User: The target is a bacterial protein with a ribosomal protein eL8/eL30/eS12/Gadd45 domain, and the binder is a 73-residue minibinder. How does the starting design sit on it?

Target sequence: MSLNQKIINLLTICTRAGKTVIGFDAVCAELKLKKVFCVLLASDISPKTKKEIDFYCEKAGVNALMTPIEKEEYGKYLGKQAAVIAVCDKGFADKFRSIVSQEEILK

Starting design: MKEELKALIERMRRASGGSYAAMLDELEKMVDELENEEDRRDLIKFINLMMNVIEDDPELMRIAREFRRVLNQ

Structure prediction before any mutation:
Amino acid sequence: MSLNQKIINLLTICTRAGKTVIGFDAVCAELKLKKVFCVLLASDISPKTKKEIDFYCEKAGVNALMTPIEKEEYGKYLGKQAAVIAVCDKGFADKFRSIVSQEEILK
Amino acid sequence: MKEELKALIERMRRASGGSYAAMLDELEKMVDELENEEDRRDLIKFINLMMNVIEDDPELMRIAREFRRVLNQ
């Protein structure tokens, strides 16, 4: 199973469990409330948006995970294009981190 | 059916040691709300997605396969 499909499958379950927040403004608000355990970034996120979200994630002590999935592809599964997605559950966040790390190890 | 499915969810909770709590909570909610064939098909789709997430855990996979088998009775 591809990395993209592993991410999408987990994101689908996470969203059904009510544990995702989509979009830059909403994610930043959730980061300030300390309700976020990791953030997923689309591969085509603008440098400006990435710099801003990295700042908020660093302040909150939250990992920002670059994914190989573009905004339009996220849109197919989320119902709207998204460069930034917050994961609001520790267990889901741990699994996202594991999936991304496995691909880095395998190259 | 519901009682057996909920017992399998409890086995998954114990086998996972508290991991996946939000996922298993959603699965239990779907079992509690199971009333018709459409709900059963949604549960089958959910358990199939779950199995992709837990594929590296043989004990959870065995319990999930049994869960799916009960749904298909």

Advisor: It uses its second and third helices. From helix 2, binder A22 rests on target K19 and F92, M23 on I13 and F92, E26 on R16 and A17, and M30 on R16. From helix 3, binder F46 lies against target I13 and R16, L49 against N9 and I13, and N52 against M1. Binder V53 touches target L10 and makes a backbone hydrogen bond to K95.

All structures and binding outcomes here are computed, not measured. Each candidate is compared with the reference, the best design so far.

User: What do E26->D and E55->D do together?

Advisor: Predicted affinity is lower. Binder E26 lies against target R16 and A17 in the reference, while E55 only grazes M1 and K6. Both substitutions keep the charge and shorten the side chain, but the candidate cannot be placed reliably, and their effects cannot be separated.

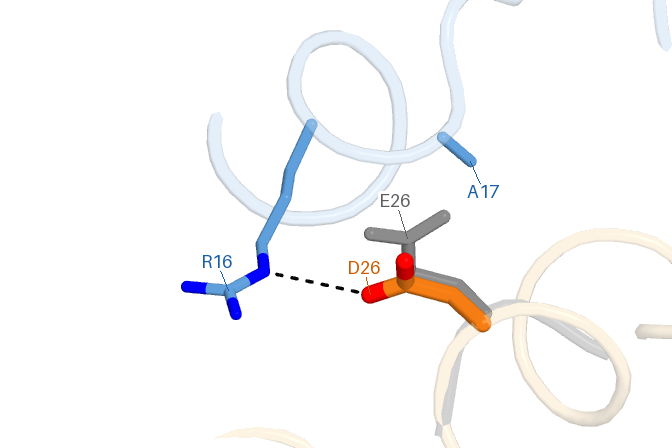
E26->D beside target R16 and A17, with the old side chain gray, the new one orange and target residues blue. These views use one predicted model apiece and draw its polar contacts as dashes; the discussion ignores those that don't recur across predictions.

User: And Y20->F with E55->D?

Advisor: The pair is predicted to be neutral. In the binder's loops, F20 settles against target K95, which Y20 only brushes, while D55 has no consistent contact. Binder E26 also loses target A17, so small gains and losses may cancel.

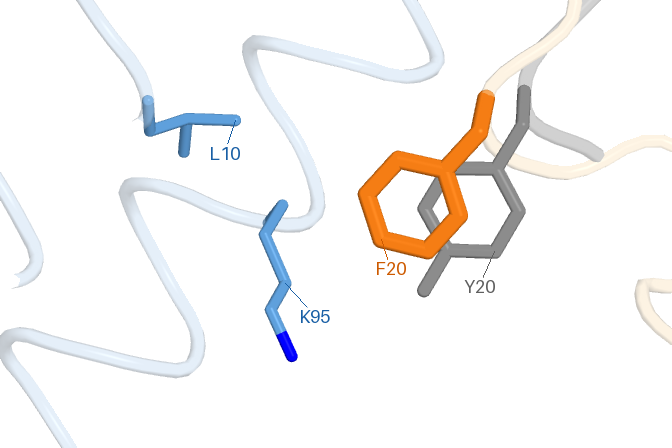
Y20->F with target L10 and K95.

User: What about E26->Q?

Advisor: Predicted affinity is essentially unchanged. Binder Q26 covers target R16 and A17 as the glutamate does. R16 gains a salt bridge with binder D42 and loses contact with binder M30. A negative charge at position 26 appears dispensable.

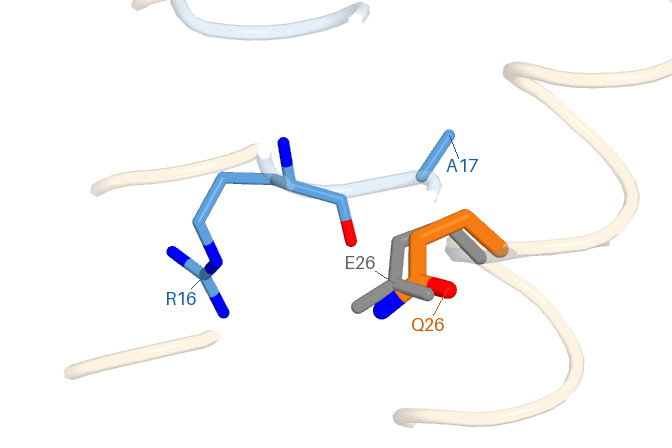
E26->Q next to target R16 and A17.

User: How does V53->I fare?

Advisor: The calculation has no real preference. At the end of binder helix 3, isoleucine keeps the contact with target L10 and the backbone hydrogen bond to K95, and adds packing against I13 and K95. The extra methyl group fits, but touching more residues brings no evident advantage.

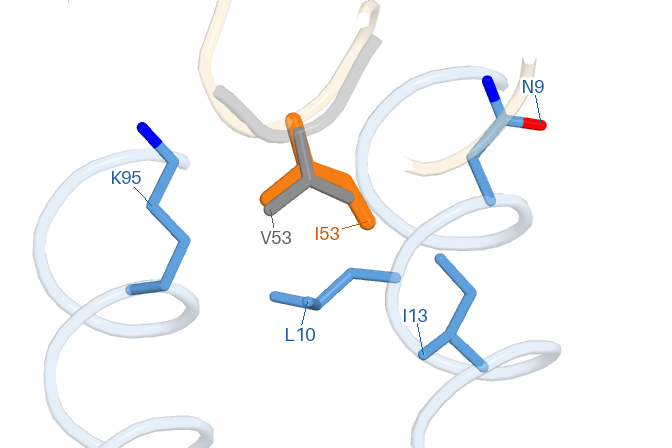
V53->I among target N9, L10, I13 and K95.

User: What happens with E26->H?

Advisor: The predicted effect is negligible. Binder H26 stays against target R16 and A17 and hydrogen-bonds to the R16 backbone, and binder D42 forms a salt bridge with R16. Possibly offsetting this, binder M30 leaves R16 and V53 loses its backbone hydrogen bond to target K95.

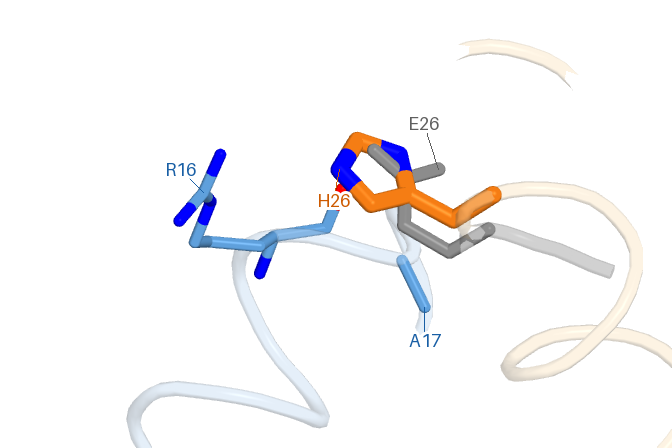
E26->H alongside target R16 and A17.

User: And M30->Y combined with L49->W?

Advisor: This candidate is predicted to bind more weakly. In the reference, binder M30 meets target R16, and L49 sits against N9 and I13. With both aromatics present, no dependable binding arrangement emerges. Crowding is plausible, though either substitution could be responsible.

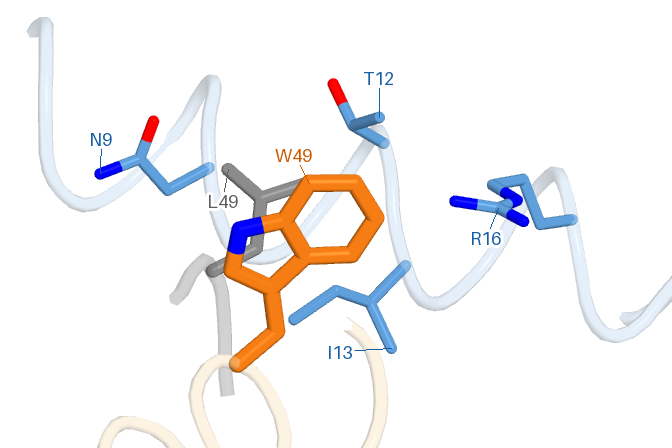
L49->W with target N9, T12, I13 and R16.

User: What does N52->S do?

Advisor: Predicted affinity is much higher, and this candidate becomes the reference. In binder helix 3, serine keeps the asparagine's contact with target M1 and adds a hydrogen bond to N9. The shorter side chain probably puts its hydroxyl at a suitable distance from the N9 amide.

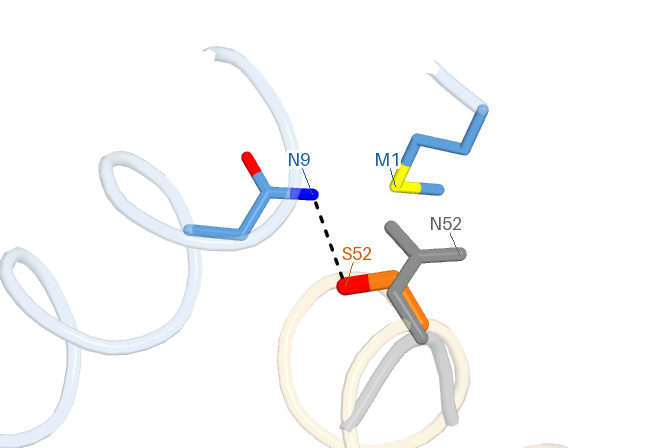
N52->S near target M1 and N9.

User: What about M23->S?

Advisor: It is strongly disfavored by the calculation. Binder M23 spans target I13 and F92, two hydrophobic side chains, and with serine the complex has no trustworthy placement. A short polar residue presumably cannot cover that patch, suggesting that the methionine is an anchor.

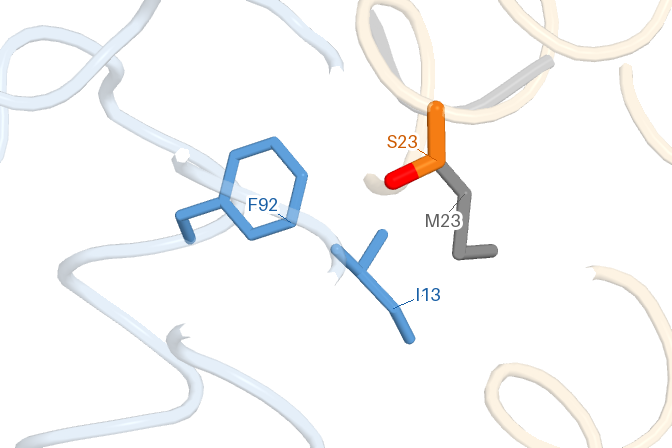
M23->S facing target I13 and F92.

User: And F46->N?

Advisor: The predicted effect is strongly negative. The ring of binder F46 lies against target I13 and R16, whereas asparagine loses I13 and hardly reaches R16. The small amide likely leaves nonpolar surface uncovered at the center of the interface.

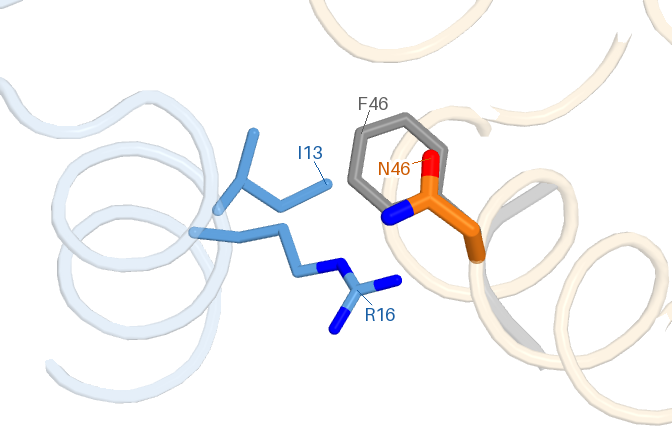
F46->N opposite target I13 and R16.

User: How does E55->D do alone?

Advisor: It is predicted to be beneficial and joins S52 in the reference. Binder E55 only skims target K6, but D55 forms a salt bridge with it, although binder V53 loses some packing against target K95. The shorter acid may hold its charge in a better position. The earlier candidates containing D55 lack this bridge or a reliable placement, but they carry second substitutions and still have N52, so context may matter.

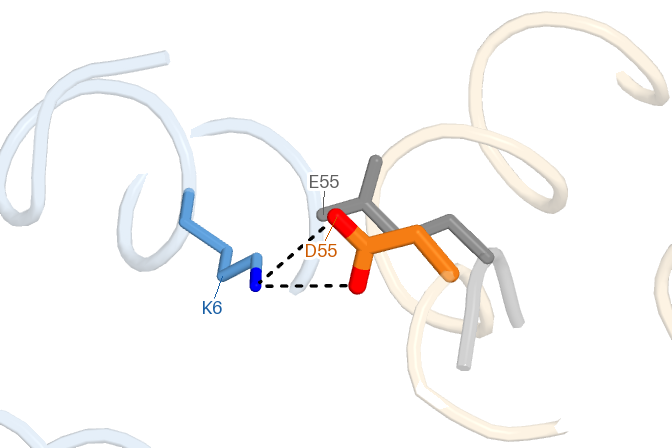
E55->D with target K6.

User: What is the result of D56->S?

Advisor: Predicted affinity is lower. Binder D56, in the same loop, forms a salt bridge with target K95, while serine makes only glancing contact. Losing the charge pair is the likely cost.

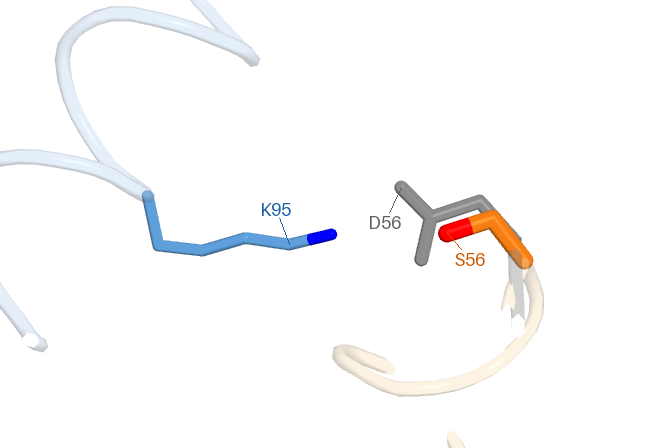
D56->S beside target K95.

User: What about L49->Y?

Advisor: The candidate is predicted to bind far more weakly. Binder L49 fits against target N9 and I13, and tyrosine leaves the binder without a convincing position on the target. This single substitution suggests that the site suits a compact aliphatic side chain better than a long, rigid aromatic one.

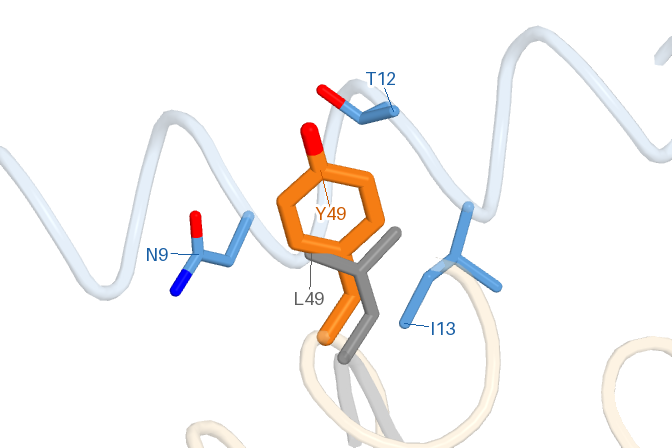
L49->Y with target N9, T12 and I13.

User: And M30->L together with L49->H?

Advisor: The pair is predicted to be highly deleterious. It replaces the binder side chains touching target R16 and target N9 and I13, and no reliable complex results. Every candidate with a ring at position 49 behaves this way, which casts suspicion on histidine, but L30 may contribute.

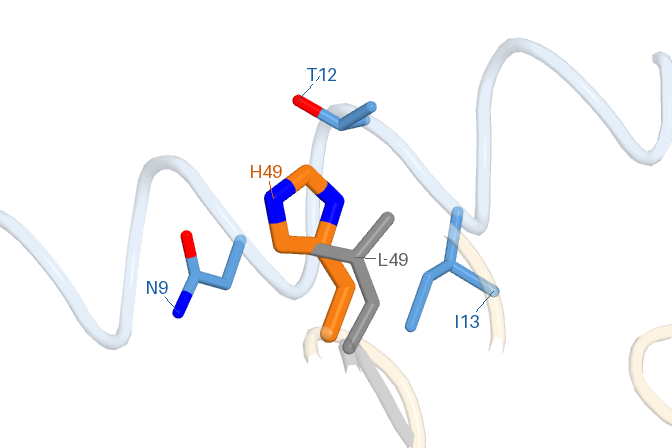
L49->H near target N9, T12 and I13.

User: What do E26->Y and I54->F do?

Advisor: The pair is favored by the calculation, and both substitutions enter the reference. Binder E26 by now has a salt bridge with target R16. Y26 exchanges that for a hydrogen bond and still lies against R16 and A17, while binder D42 supplies a salt bridge to R16.

In the binder loop, I54 has no lasting contact, but F54 rests on target K95, and V53 regains its packing there. Binder A22 loses target F92, and M30 loses R16. Aromatic rings can lie well along arginine and lysine side chains, which may explain the gain, but neither substitution can be credited individually.

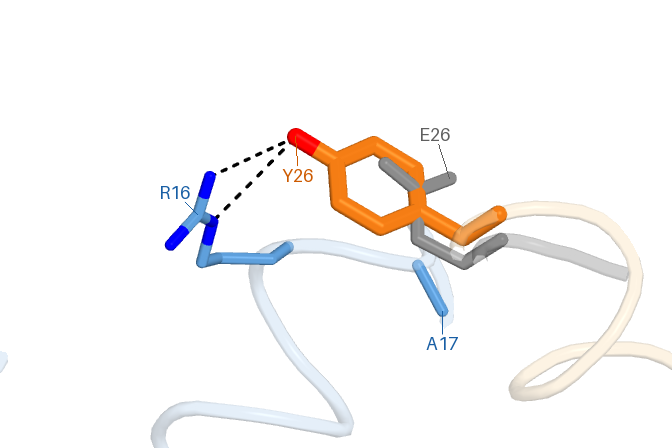
E26->Y against target R16 and A17.

User: How does F46->I fare?

Advisor: The predicted effect is negative. Binder I46 keeps target R16 but no longer reaches I13. Binder M50 picks up I13 and A22 regains F92, while A22 loses target K19, V53 loses N9 and F54 loses K95. Hydrophobicity alone seems insufficient: as with asparagine, the phenyl ring's reach to I13 is missing.

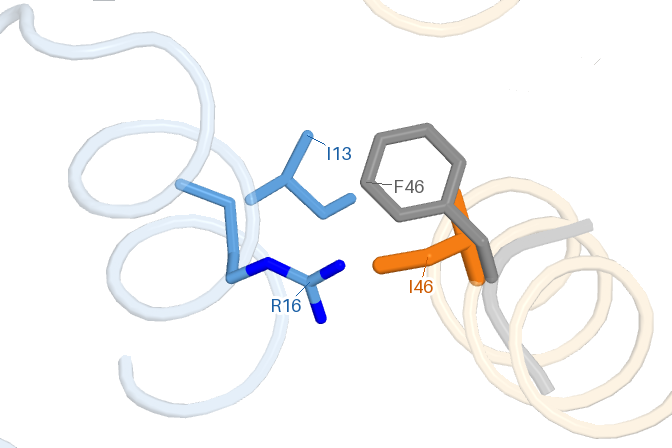
F46->I with target I13 and R16.

User: And S52->I?

Advisor: Predicted affinity is much lower. Binder I52 touches target M1 and N9 but cannot make serine's hydrogen bond to N9. Nearby, binder L49 loses target T12, V53 loses N9 and F54 loses K95. The bulkier, branched side chain may push this end of the helix out of place.

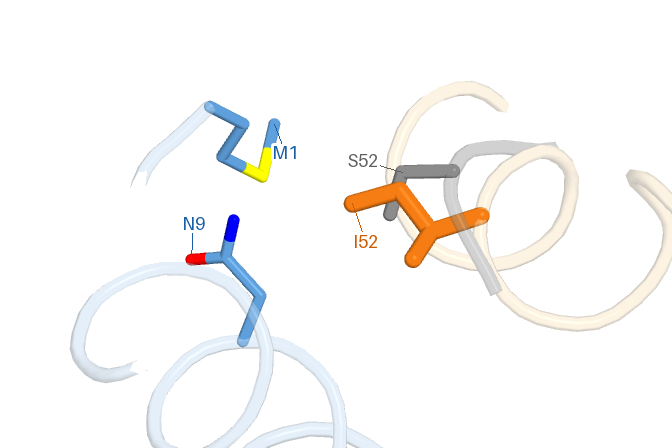
S52->I near target M1 and N9, with the old binder superimposed on the new pose.

User: Which design is best overall?

Advisor: It is the one carrying N52->S, E55->D, E26->Y and I54->F. It is predicted to bind much more tightly than the starting design, and its interface is modelled with confidence.

Final design: MKEELKALIERMRRASGGSYAAMLDYLEKMVDELENEEDRRDLIKFINLMMSVFDDDPELMRIAREFRRVLNQ

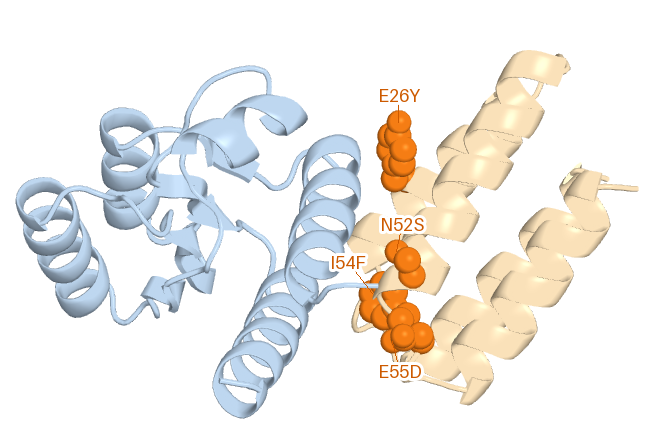
The whole final complex, with the target pale blue, the binder pale orange and side chains that differ from the start as orange spheres.

User: What does this target want from a binder?

Advisor: The predictions favor a hydrophobic center around target I13. Binder M23 supplies a long nonpolar side chain that also reaches target F92, F46 an aromatic ring that also reaches R16, and L49 a compact aliphatic fit beside N9 and T12. Valine and isoleucine both serve at binder position 53, by target L10.

Around that center, they favor well-placed polar partners: a small hydroxyl at binder position 52 for target N9, and aspartates at 55, 56 and 42 for target K6, K95 and R16, although D42 is never varied. Binder position 26 accepts glutamate, glutamine or histidine against target R16 and A17, and tyrosine there is favored together with F54 against target K95.

The calculations argue against small polar residues at binder positions 23 and 46, isoleucine in place of F46 or S52, rings at 49, most clearly tyrosine, and removing the charge at 56.